The target is the Lysozyme inhibitor LprI-like N-terminal domain-containing protein from Hyphomicrobiales.

Target sequence: MCAWRIALMTAAALTGAAVSAHAGDQGDPELSCDGSTYEMVECLQAKTAQWDQRMNAAYQRMRNAGPVKQREQLLQAQRLWIQYRDANCLYYGLGDGTIARIEAGDCMYQMTKARALELEGKEDRN

Starting antibody Fv, numbered sequentially along each chain: VH: QVQLVQSGAEVKKPGASVKVSCKAFGYTLPLQLTHWVRQAPGQGLEWVGWIPNTVEFTNYAQKFQGRVTMTRDTSISTAYMELSRLRSDDTAVYYCARDSLLNFRLPIWGQGTMVTVSS VL: DIQMTQSPSSVSASVGDRVTIACRASESVYNFPNWYQQRPGKAPQLLIYAAKKLQSGVPSRFSGSGSGTDFTLTINSLQPEDFATYYCQQEHNGIPTFGGGTKLEIK

Modelled complex:
Amino acid sequence: MCAWRIALMTAAALTGAAVSAHAGDQGDPELSCDGSTYEMVECLQAKTAQWDQRMNAAYQRMRNAGPVKQREQLLQAQRLWIQYRDANCLYYGLGDGTIARIEAGDCMYQMTKARALELEGKEDRN
Amino acid sequence: QVQLVQSGAEVKKPGASVKVSCKAFGYTLPLQLTHWVRQAPGQGLEWVGWIPNTVEFTNYAQKFQGRVTMTRDTSISTAYMELSRLRSDDTAVYYCARDSLLNFRLPIWGQGTMVTVSS
Amino acid sequence: DIQMTQSPSSVSASVGDRVTIACRASESVYNFPNWYQQRPGKAPQLLIYAAKKLQSGVPSRFSGSGSGTDFTLTINSLQPEDFATYYCQQEHNGIPTFGGGTKLEIK
């Protein structure tokens, strides 16, 4: 009798955040980006879109918290970072051959993931 | 989903310039490219160029090099195409279309802008 | 730049017919071409991407195939709404090019 009640309490407590912990490091999707060029690029786009949403959500929460001058500087930092990411990844996409599309997609994915995790880490300290 | 809305029809004289706008509504994926494609009456599709929404970079078809300028204003989600030294054979419908992550497939198109060049 | 040659330039067909439209690239293409449908007075709409993948909402009577330089679009059991112009499109080194188009007319 006691065992099932404990399971119900842990299931209710595990909504959202616990699923992220079991999905691998820091909630990254388990999808493997294998197959043809178009399959790999679409997979990288999907992963990038998920991390982009997390990054923007953390950014928006941070824009509404902390000292005014720090929030203003976050806006400037994020605008410059987006421009840098896109310029850096476009550099890879302008390379020769079909691998350039994969390299650009991976660049977008890796950079966007890293920034999302950076912002989420700073949000936790505030 | 993303929707593209273009500026209205324009009538121009030879030698003038035209600037067409393309405003995006809705969520877009990172590293979006805006393509411009034109279609003369009764003719096929002709690619003019593309511009990223966040990067100072343009890629123009060789035919339009030196006459076309593409710009954008990220604060209002709008891309622009300006074509100078207009000729009668520039009469066409000008479309904007969106591409993401250099995929070079165009699932989303604006409604088109008719540009008429006549005396 | 890679040229895309479409054939035929026009085709007349009846509802229920099977229609095949060809597109040939001047060089072997690594990024398999896309297909667009354009109805009169409307913007083009993506129909097929990566030579054979159907865009969301596209009926299964449309199919694409091909590799290398030769690609086809097939419409099985032609419907009244399928009378339109069809374009293939490829990309090479950041430069997309379109085929000349195939106008599909009702017989």
């Amino acid at each position: 009798m006691c065992a099932w009640r404990i399971a119900l309490m842990t299931a209710a407590a595990l909504t959202g955040a616990a699923v992220s912990a079991h999905a691998g490091d820091q909630g990254d999707p388990e999808l493997s980006c294998d197959g043809s060029t178009y399959e790999m690029v679409e997979c990288l786009q999907a992963k990038t879109a998920q991390w982009d949403q997390r990054m923007n959500a953390a950014y928006q929460r941070m824009r509404n918290a902390g000292p005014v001058k720090q929030r203003e500087q976050l806006l400037q930092a994020q605008r410059l970072w987006i421009q840098y990411r896109d310029a850096n990844c476009l550099y890879y996409g302008l390379g020769d051959g079909t691998i350039a599309r994969i390299e650009a997609g991976d660049c977008m994915y890796q950079m966007t993931k890293a920034r999302a995790l950076e912002l989420e880490g700073k949000e936790d300290r505030n | 989903q993303v929707q593209l809305v273009q500026s209205g029809a324009e009538v121009k004289k030879p030698g003038a310039s035209v600037k067409v706008s393309c405003k995006a509504f809705g969520y877009t994926l990172p590293l979006q490219l805006t393509h411009w494609v034109r279609q003369a009456p009764g003719q096929g599709l002709e690619w003019v160029g593309w511009i990223p929404n966040t990067v100072e970079f343009t890629n123009y078809a060789q035919k339009f090099q030196g006459r076309v300028t593409m710009t954008r204003d990220t604060s209002i989600s709008t891309a622009y195409m300006e074509l100078s030294r207009l000729r009668s054979d520039d009469t066409a419908v000008y479309y904007c279309a969106r591409d993401s992550l250099l995929n070079f497939r165009l699932p989303i198109w604006g409604q088109g802008t008719m540009v008429t060049v006549s005396s | 730049d890679i040229q895309m040659t479409q054939s035929p330039s026009s085709v007349s067909a009846s509802v229920g017919d099977r229609v095949t439209i060809a597109c040939r690239a001047s060089e072997s293409v690594y990024n398999f071409p896309n297909w667009y449908q354009q109805r009169p007075g409307k913007a083009p709409q993506l129909l097929i991407y990566a030579a054979k993948k159907l865009q969301s909402g596209v009926p299964s009577r449309f199919s694409g195939s091909g590799s290398g330089t030769d690609f086809t679009l097939t419409i099985n059991s032609l419907q009244p709404e399928d009378f339109a112009t069809y374009y293939c499109q490829q990309e090479h080194n950041g430069i997309p090019t379109f085929g000349g188009g195939t106008k599909l007319e009702i017989k």

All structures and binding changes described here are computational predictions rather than experimental observations.

Round 1 tests VH F57L/L102F. In CDR-H2, F57 rests on target L90 and L94; in CDR-H3, L102 contacts target L90 and G93, and its backbone hydrogen-bonds to R101. The predicted outcome is a loss of binding, so the starting design remains the parent sequence. F102 preserves the old contacts, whereas L57 no longer reaches L94, suggesting that the smaller side chain covers this hydrophobic patch less well.

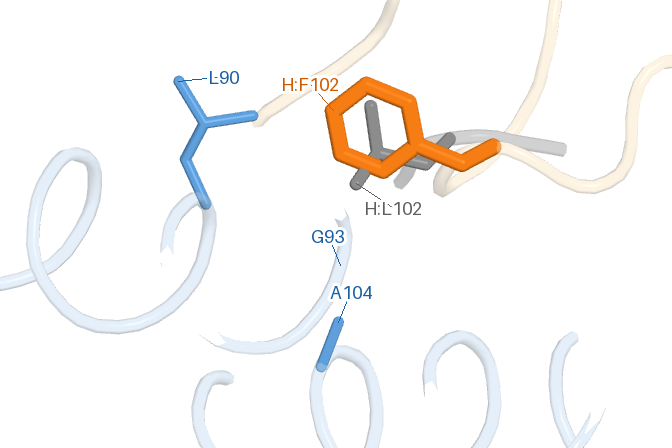
VH L102F beside target L90, G93 and A104, with the old side chain in gray, the new one in orange and target residues in blue. Throughout, dashed lines are the polar contacts of just the one model drawn; the text counts only contacts that most of the models share.

Round 2 introduces VL A50I at a CDR-L2 alanine lying against target Y38. Predicted affinity is maintained, and the parent sequence is kept. Isoleucine touches the same tyrosine, and its added bulk appears to find no further partner.

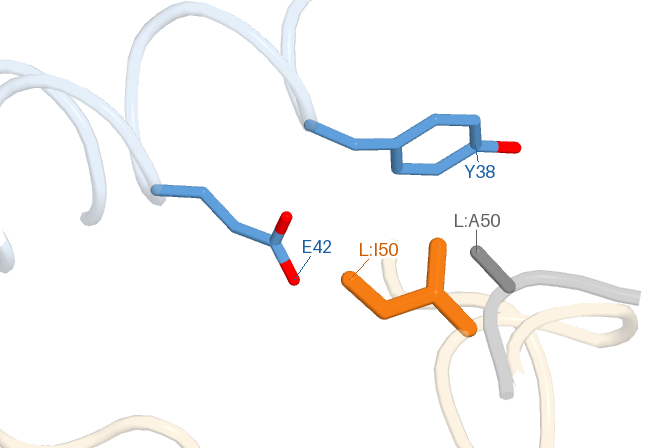
VL A50I with target Y38 and E42.

Round 3 combines VH P52M/S100V. P52 in CDR-H2 grazes target L90, and the backbone of S100 in CDR-H3 hydrogen-bonds to target Q45. The pair is predicted to weaken binding and is dropped. M52 settles against target D86 and L90, but V100 loses the hydrogen bond, and VH V55 shifts from target D86 and A87 to Q83. Either disturbance could outweigh the gains.

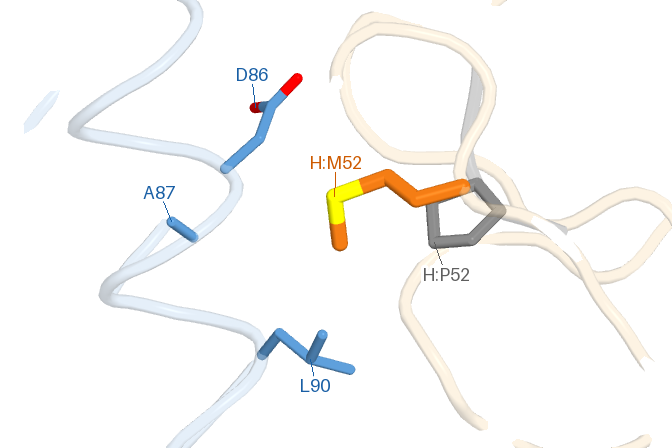
VH P52M with target D86, A87 and L90.

Round 4 makes VH S100G alone, at the serine bonded to target Q45. For this variant, computed affinity declines, and the serine stays. Glycine has no stable target contact. Because the lost bond involves the backbone, the serine side chain may help by holding the loop in a suitable shape.

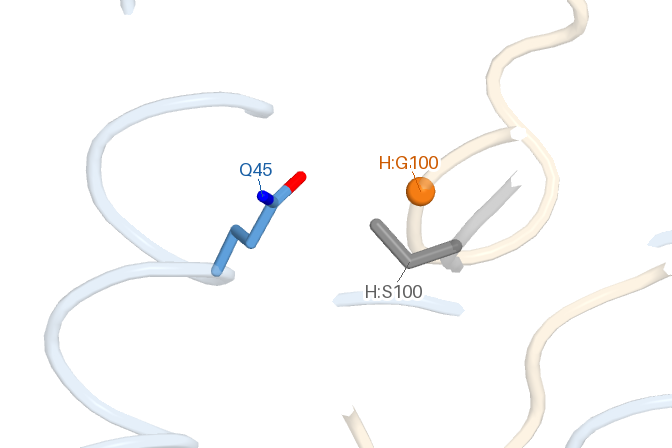
VH S100G with target Q45.

Round 5 alters CDR-H1 with VH Y27F/P30V. Y27 hydrogen-bonds to target D52, and P30 sits against target T48, D52 and M108. Once both substitutions are introduced, the modelled interaction weakens, and neither is kept. F27 lacks the bonding hydroxyl and loses its hold on the target, while V30 only brushes M108. Either loss may contribute.

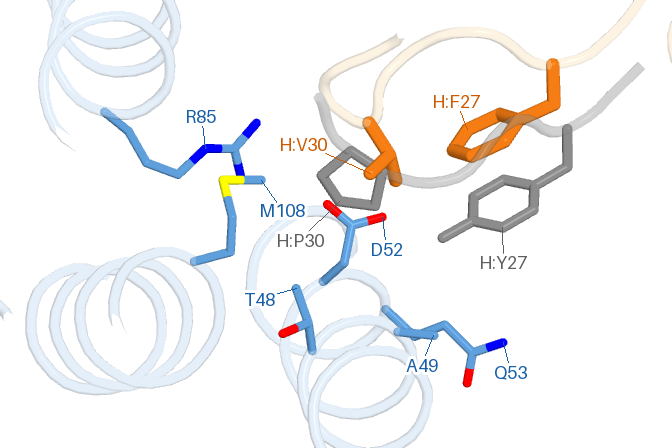
VH Y27F/P30V with nearby target residues, including T48, D52 and M108.

Round 6 pairs VH L102I/VL A50K. The leucine contacts target L90, G93 and R101, and the alanine contacts target Y38. The computed result is a loss of binding, leaving the parent sequence unchanged. I102 moves to target V41, Q45, A104 and G105 and gives up the backbone bond to R101, while VH L101 trades Q45 for L90. VL K50 adds a salt bridge to target E42, apparently too little to offset the rearrangement, although the two effects cannot be separated.

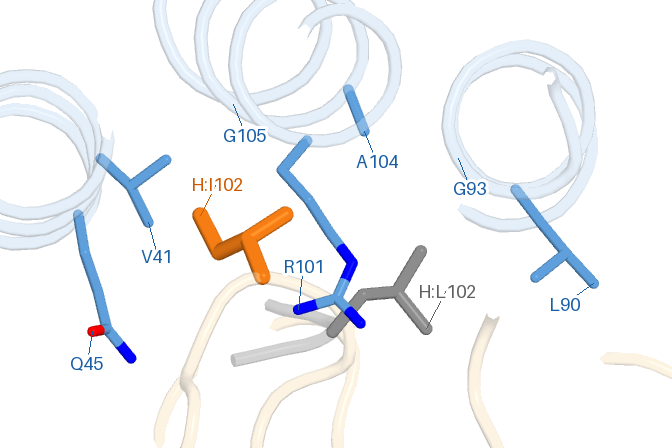
VH L102I with target V41, Q45, L90, G93, R101, A104 and G105.

Round 7 examines VH N103K, at a CDR-H3 residue whose backbone hydrogen-bonds to target R101. Expected affinity stays about the same, and the substitution is not adopted. Lysine keeps that bond and leans on target Q45, while VL K53 loses contact with target Y38. These changes may cancel.

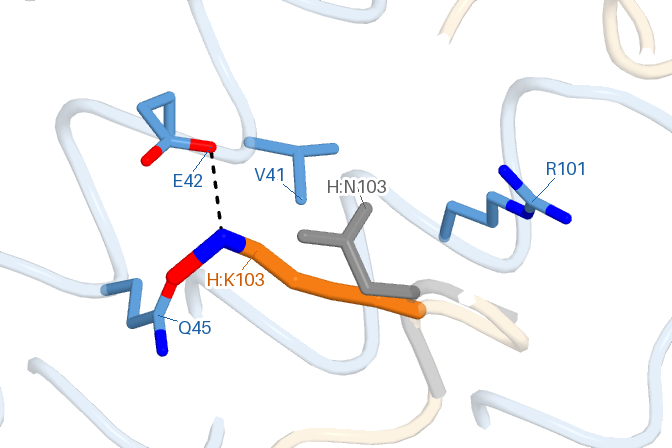
VH N103K with target V41, E42, Q45 and R101.

Round 8 tests VH L31M/P52K. L31 in CDR-H1 lies against target D86 and M108, and P52 lightly touches target L90. The combination greatly weakens predicted binding and is discarded. No reliable bound arrangement emerges, so contacts cannot explain the result. One possibility is that a charged lysine is poorly tolerated beside hydrophobic L90, but the methionine may also matter.

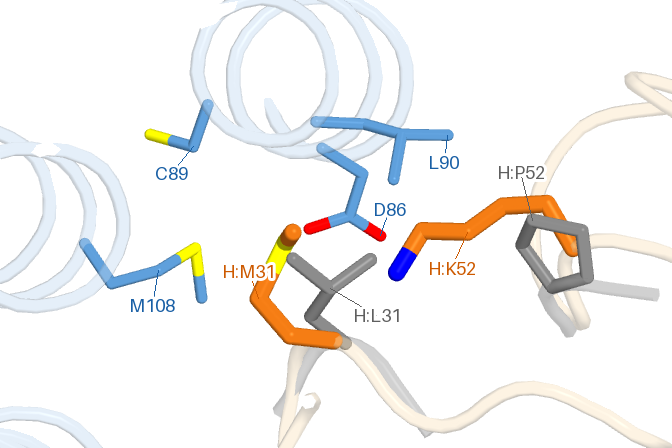
VH L31M/P52K with target D86, C89, L90 and M108.

Round 9 makes VH Y27S/P30H, again replacing the tyrosine bonded to target D52 and the proline against target T48, D52 and M108. For this variant, predicted affinity declines, and the parent sequence stands. H30 retains T48 and D52, but S27 makes no lasting contact. Loss of the tyrosine's hydrogen bond is shared with round 5 and is a plausible common cause, though neither round isolates it.

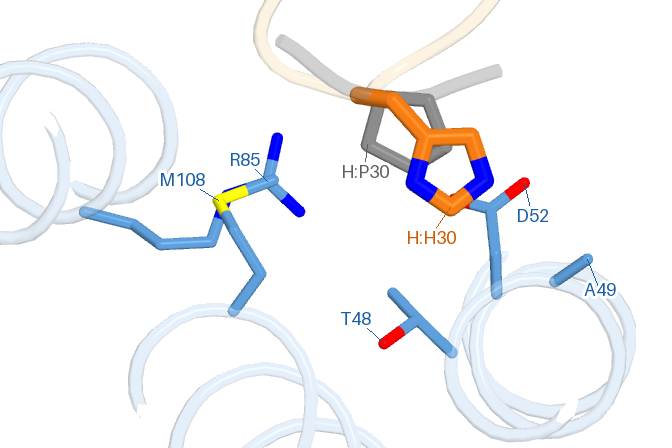
VH P30H with target T48, A49, D52, R85 and M108.

Round 10 introduces VH L29N at a CDR-H1 leucine that just reaches target A49. With asparagine in place, the modelled interaction weakens, so leucine is retained. N29 has no persistent target contact, and neighboring VH P30 loses target D52. The leucine may therefore help position the loop despite making little contact itself.

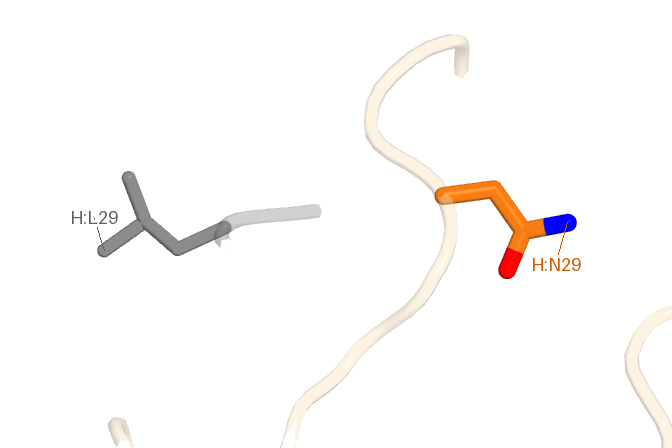
VH L29N, with the old binder laid onto the new pose and no target residue close enough to draw.

Round 11 tests VH T54D in CDR-H2, where threonine touches and hydrogen-bonds to target D86. The predicted outcome is a large loss of binding, and the substitution is rejected. The variant cannot be placed on the target with confidence. Repulsion is a likely reason, since one carboxylate would face another where a hydroxyl previously served as partner.

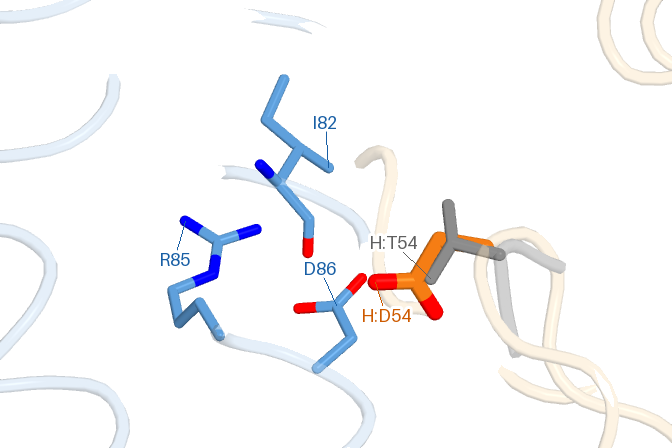
VH T54D laid onto the earlier design's pose, with target I82, R85 and D86.

Round 12 makes VL N93R in CDR-L3, where asparagine skims the target loop of G95, D96 and G97. Computed affinity is maintained, and the parent sequence is kept. Arginine forms a salt bridge with target D96, and VL K53 gains one with target E39. Such pairings may do little more than repay the cost of removing water from the charges.

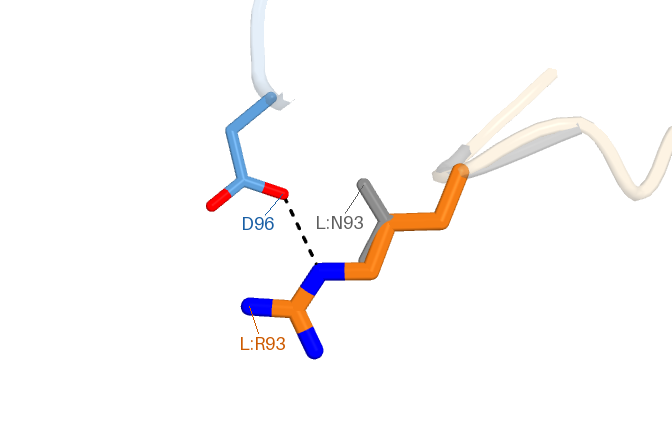
VL N93R with target D96, the old binder laid onto the new pose.

Round 13 combines VH P30G/N103R. P30 rests on target T48, D52 and M108, and N103 bonds through its backbone to target R101. The pair is predicted to strengthen binding, and this variant becomes the parent sequence. R103 keeps the backbone bond and adds a salt bridge to target E42 and a hydrogen bond to Q45. G30 makes only glancing contacts, but VH L29 now lies against target D52, and VL Y49 hydrogen-bonds to target Y38. Arginine plausibly links polar groups that lysine did not in round 7, while glycine may let CDR-H1 resettle. Neither substitution is tested alone.

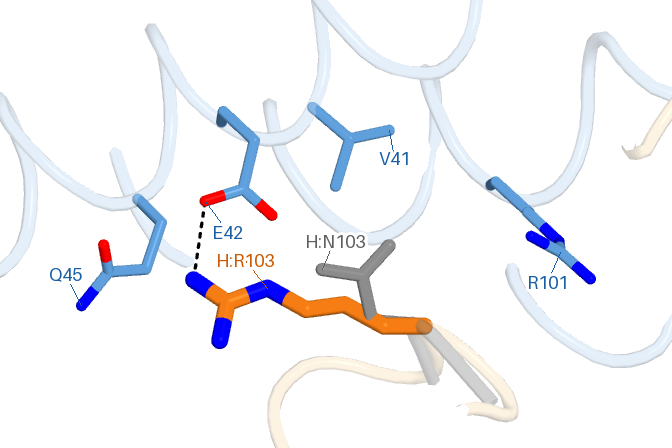
VH N103R with target V41, E42, Q45 and R101.

Round 14 introduces VL F32W at a CDR-L1 position with no stable target contact. For this variant, predicted affinity holds steady against the new parent sequence, which is kept. Tryptophan also fails to engage the target, probably explaining why the larger ring makes no difference.

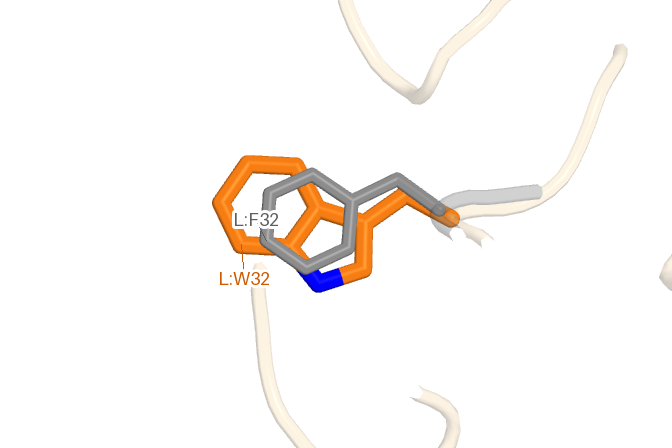
VL F32W, with no target residue close enough to draw.

Round 15 tests VL Y49F at a framework tyrosine that both rests on and hydrogen-bonds to target Y38. Once phenylalanine is introduced, the modelled interaction persists at about the same strength, and the tyrosine stays. The ring contact survives without the hydrogen bond, suggesting that this hydroxyl contributes little.

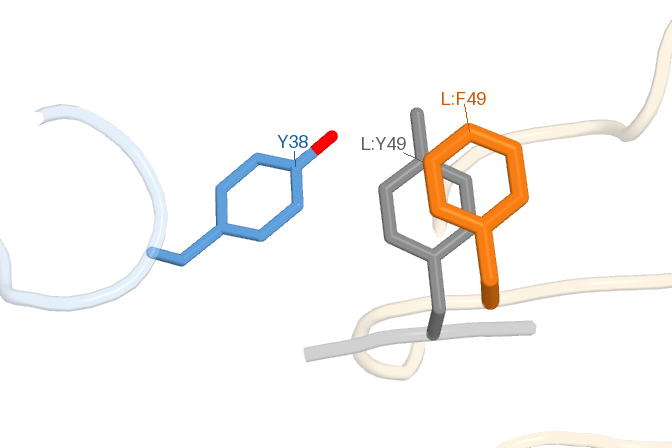
VL Y49F with target Y38.

Round 16 makes VH L102F alone, at the leucine lying against target L90 and G93. The predicted outcome is no real change in binding, and the substitution is not carried forward. Phenylalanine touches the same residues. This tolerance points to VH F57L as the likelier cause of the loss in round 1, although the parent sequence differs.

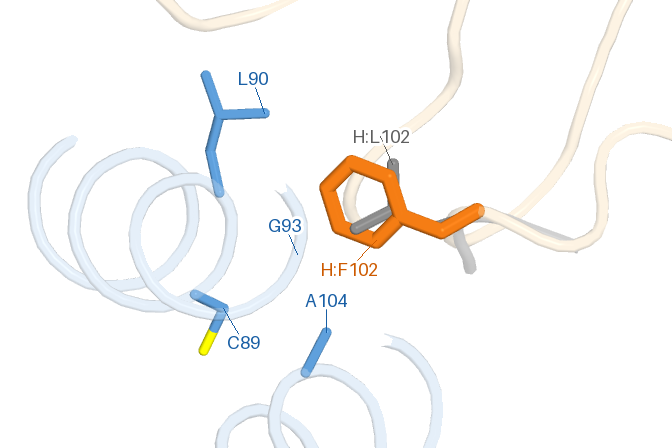
VH L102F with target C89, L90, G93 and A104.

Round 17 introduces VH L101F in CDR-H3, where leucine contacts target Q45 and M108. Predicted affinity improves, and the substitution is adopted. The ring nestles against target C89, L90, A104 and M108, probably filling this nonpolar surface more completely. VH L102 moves from target L90 and G93 to V41 and Q45, VH S100 gains a hydrogen bond to Q45, and VH L31 releases M108. A similar shift at VH 102 accompanies the loss in round 6, so it may pay off only when a larger residue occupies VH 101.

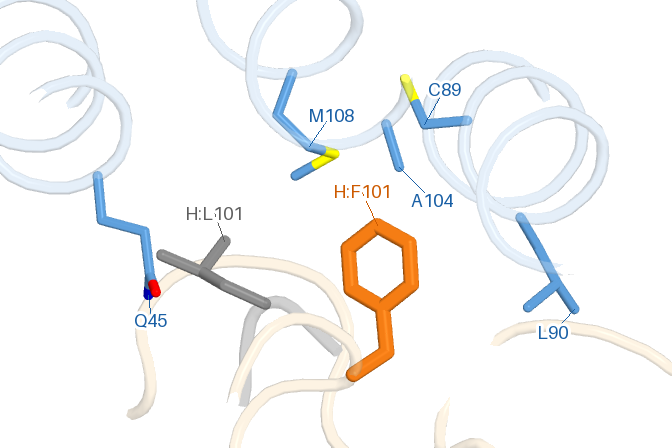
VH L101F with target Q45, C89, L90, A104 and M108.

The best design overall carries VH P30G/L101F/N103R with VL unchanged. It is predicted to bind far better than the starting design, and its interface is modelled with confidence.

Final sequence: VH: QVQLVQSGAEVKKPGASVKVSCKAFGYTLGLQLTHWVRQAPGQGLEWVGWIPNTVEFTNYAQKFQGRVTMTRDTSISTAYMELSRLRSDDTAVYYCARDSFLRFRLPIWGQGTMVTVSS VL: DIQMTQSPSSVSASVGDRVTIACRASESVYNFPNWYQQRPGKAPQLLIYAAKKLQSGVPSRFSGSGSGTDFTLTINSLQPEDFATYYCQQEHNGIPTFGGGTKLEIK

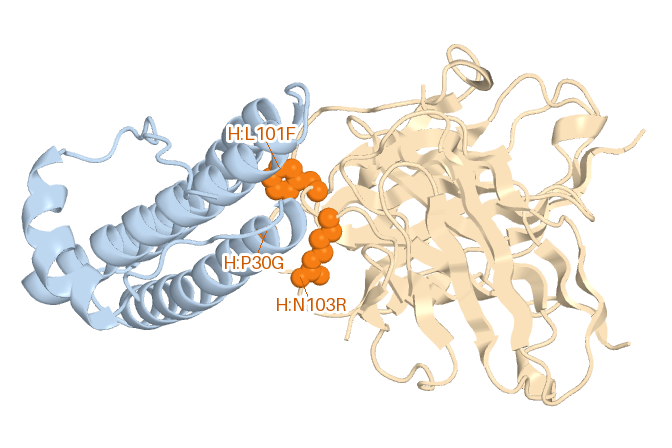
The whole final complex, with the target in pale blue, the binder in pale orange and the side chains that differ from the start as orange spheres.

The predictions favor a binder that covers the target's hydrophobic helical surface and pairs with the polar residues around it. In the nonpolar region, they favor an aromatic ring at VH 101 against target C89, L90, A104 and M108, and probably another at VH 57 spanning L90 and L94. VH L31 and V55 also contact target L90, while VH L102 covers target V41, Q45, A104 and G105.

Around this center, the favored residues are arginine at VH 103 for target E42 and Q45, serine at VH 100 for Q45, a neutral hydrogen-bonding threonine at VH 54 for D86, and probably tyrosine at VH 27 for D52. Leucine suits VH 29, and glycine at VH 30 is supported only together with VH R103. In the final model, VL contributes Y49 and K53 against target Y38, Y30 against target T98, and a salt bridge from E91 to target R101.

The predictions argue most strongly against an acidic residue facing target D86 and against the VH L31M/P52K combination. They also disfavor glycine at VH 100, asparagine at VH 29 and the paired changes that remove VH Y27. Extra bulk or an added salt bridge at the VL positions tried brings no predicted gain.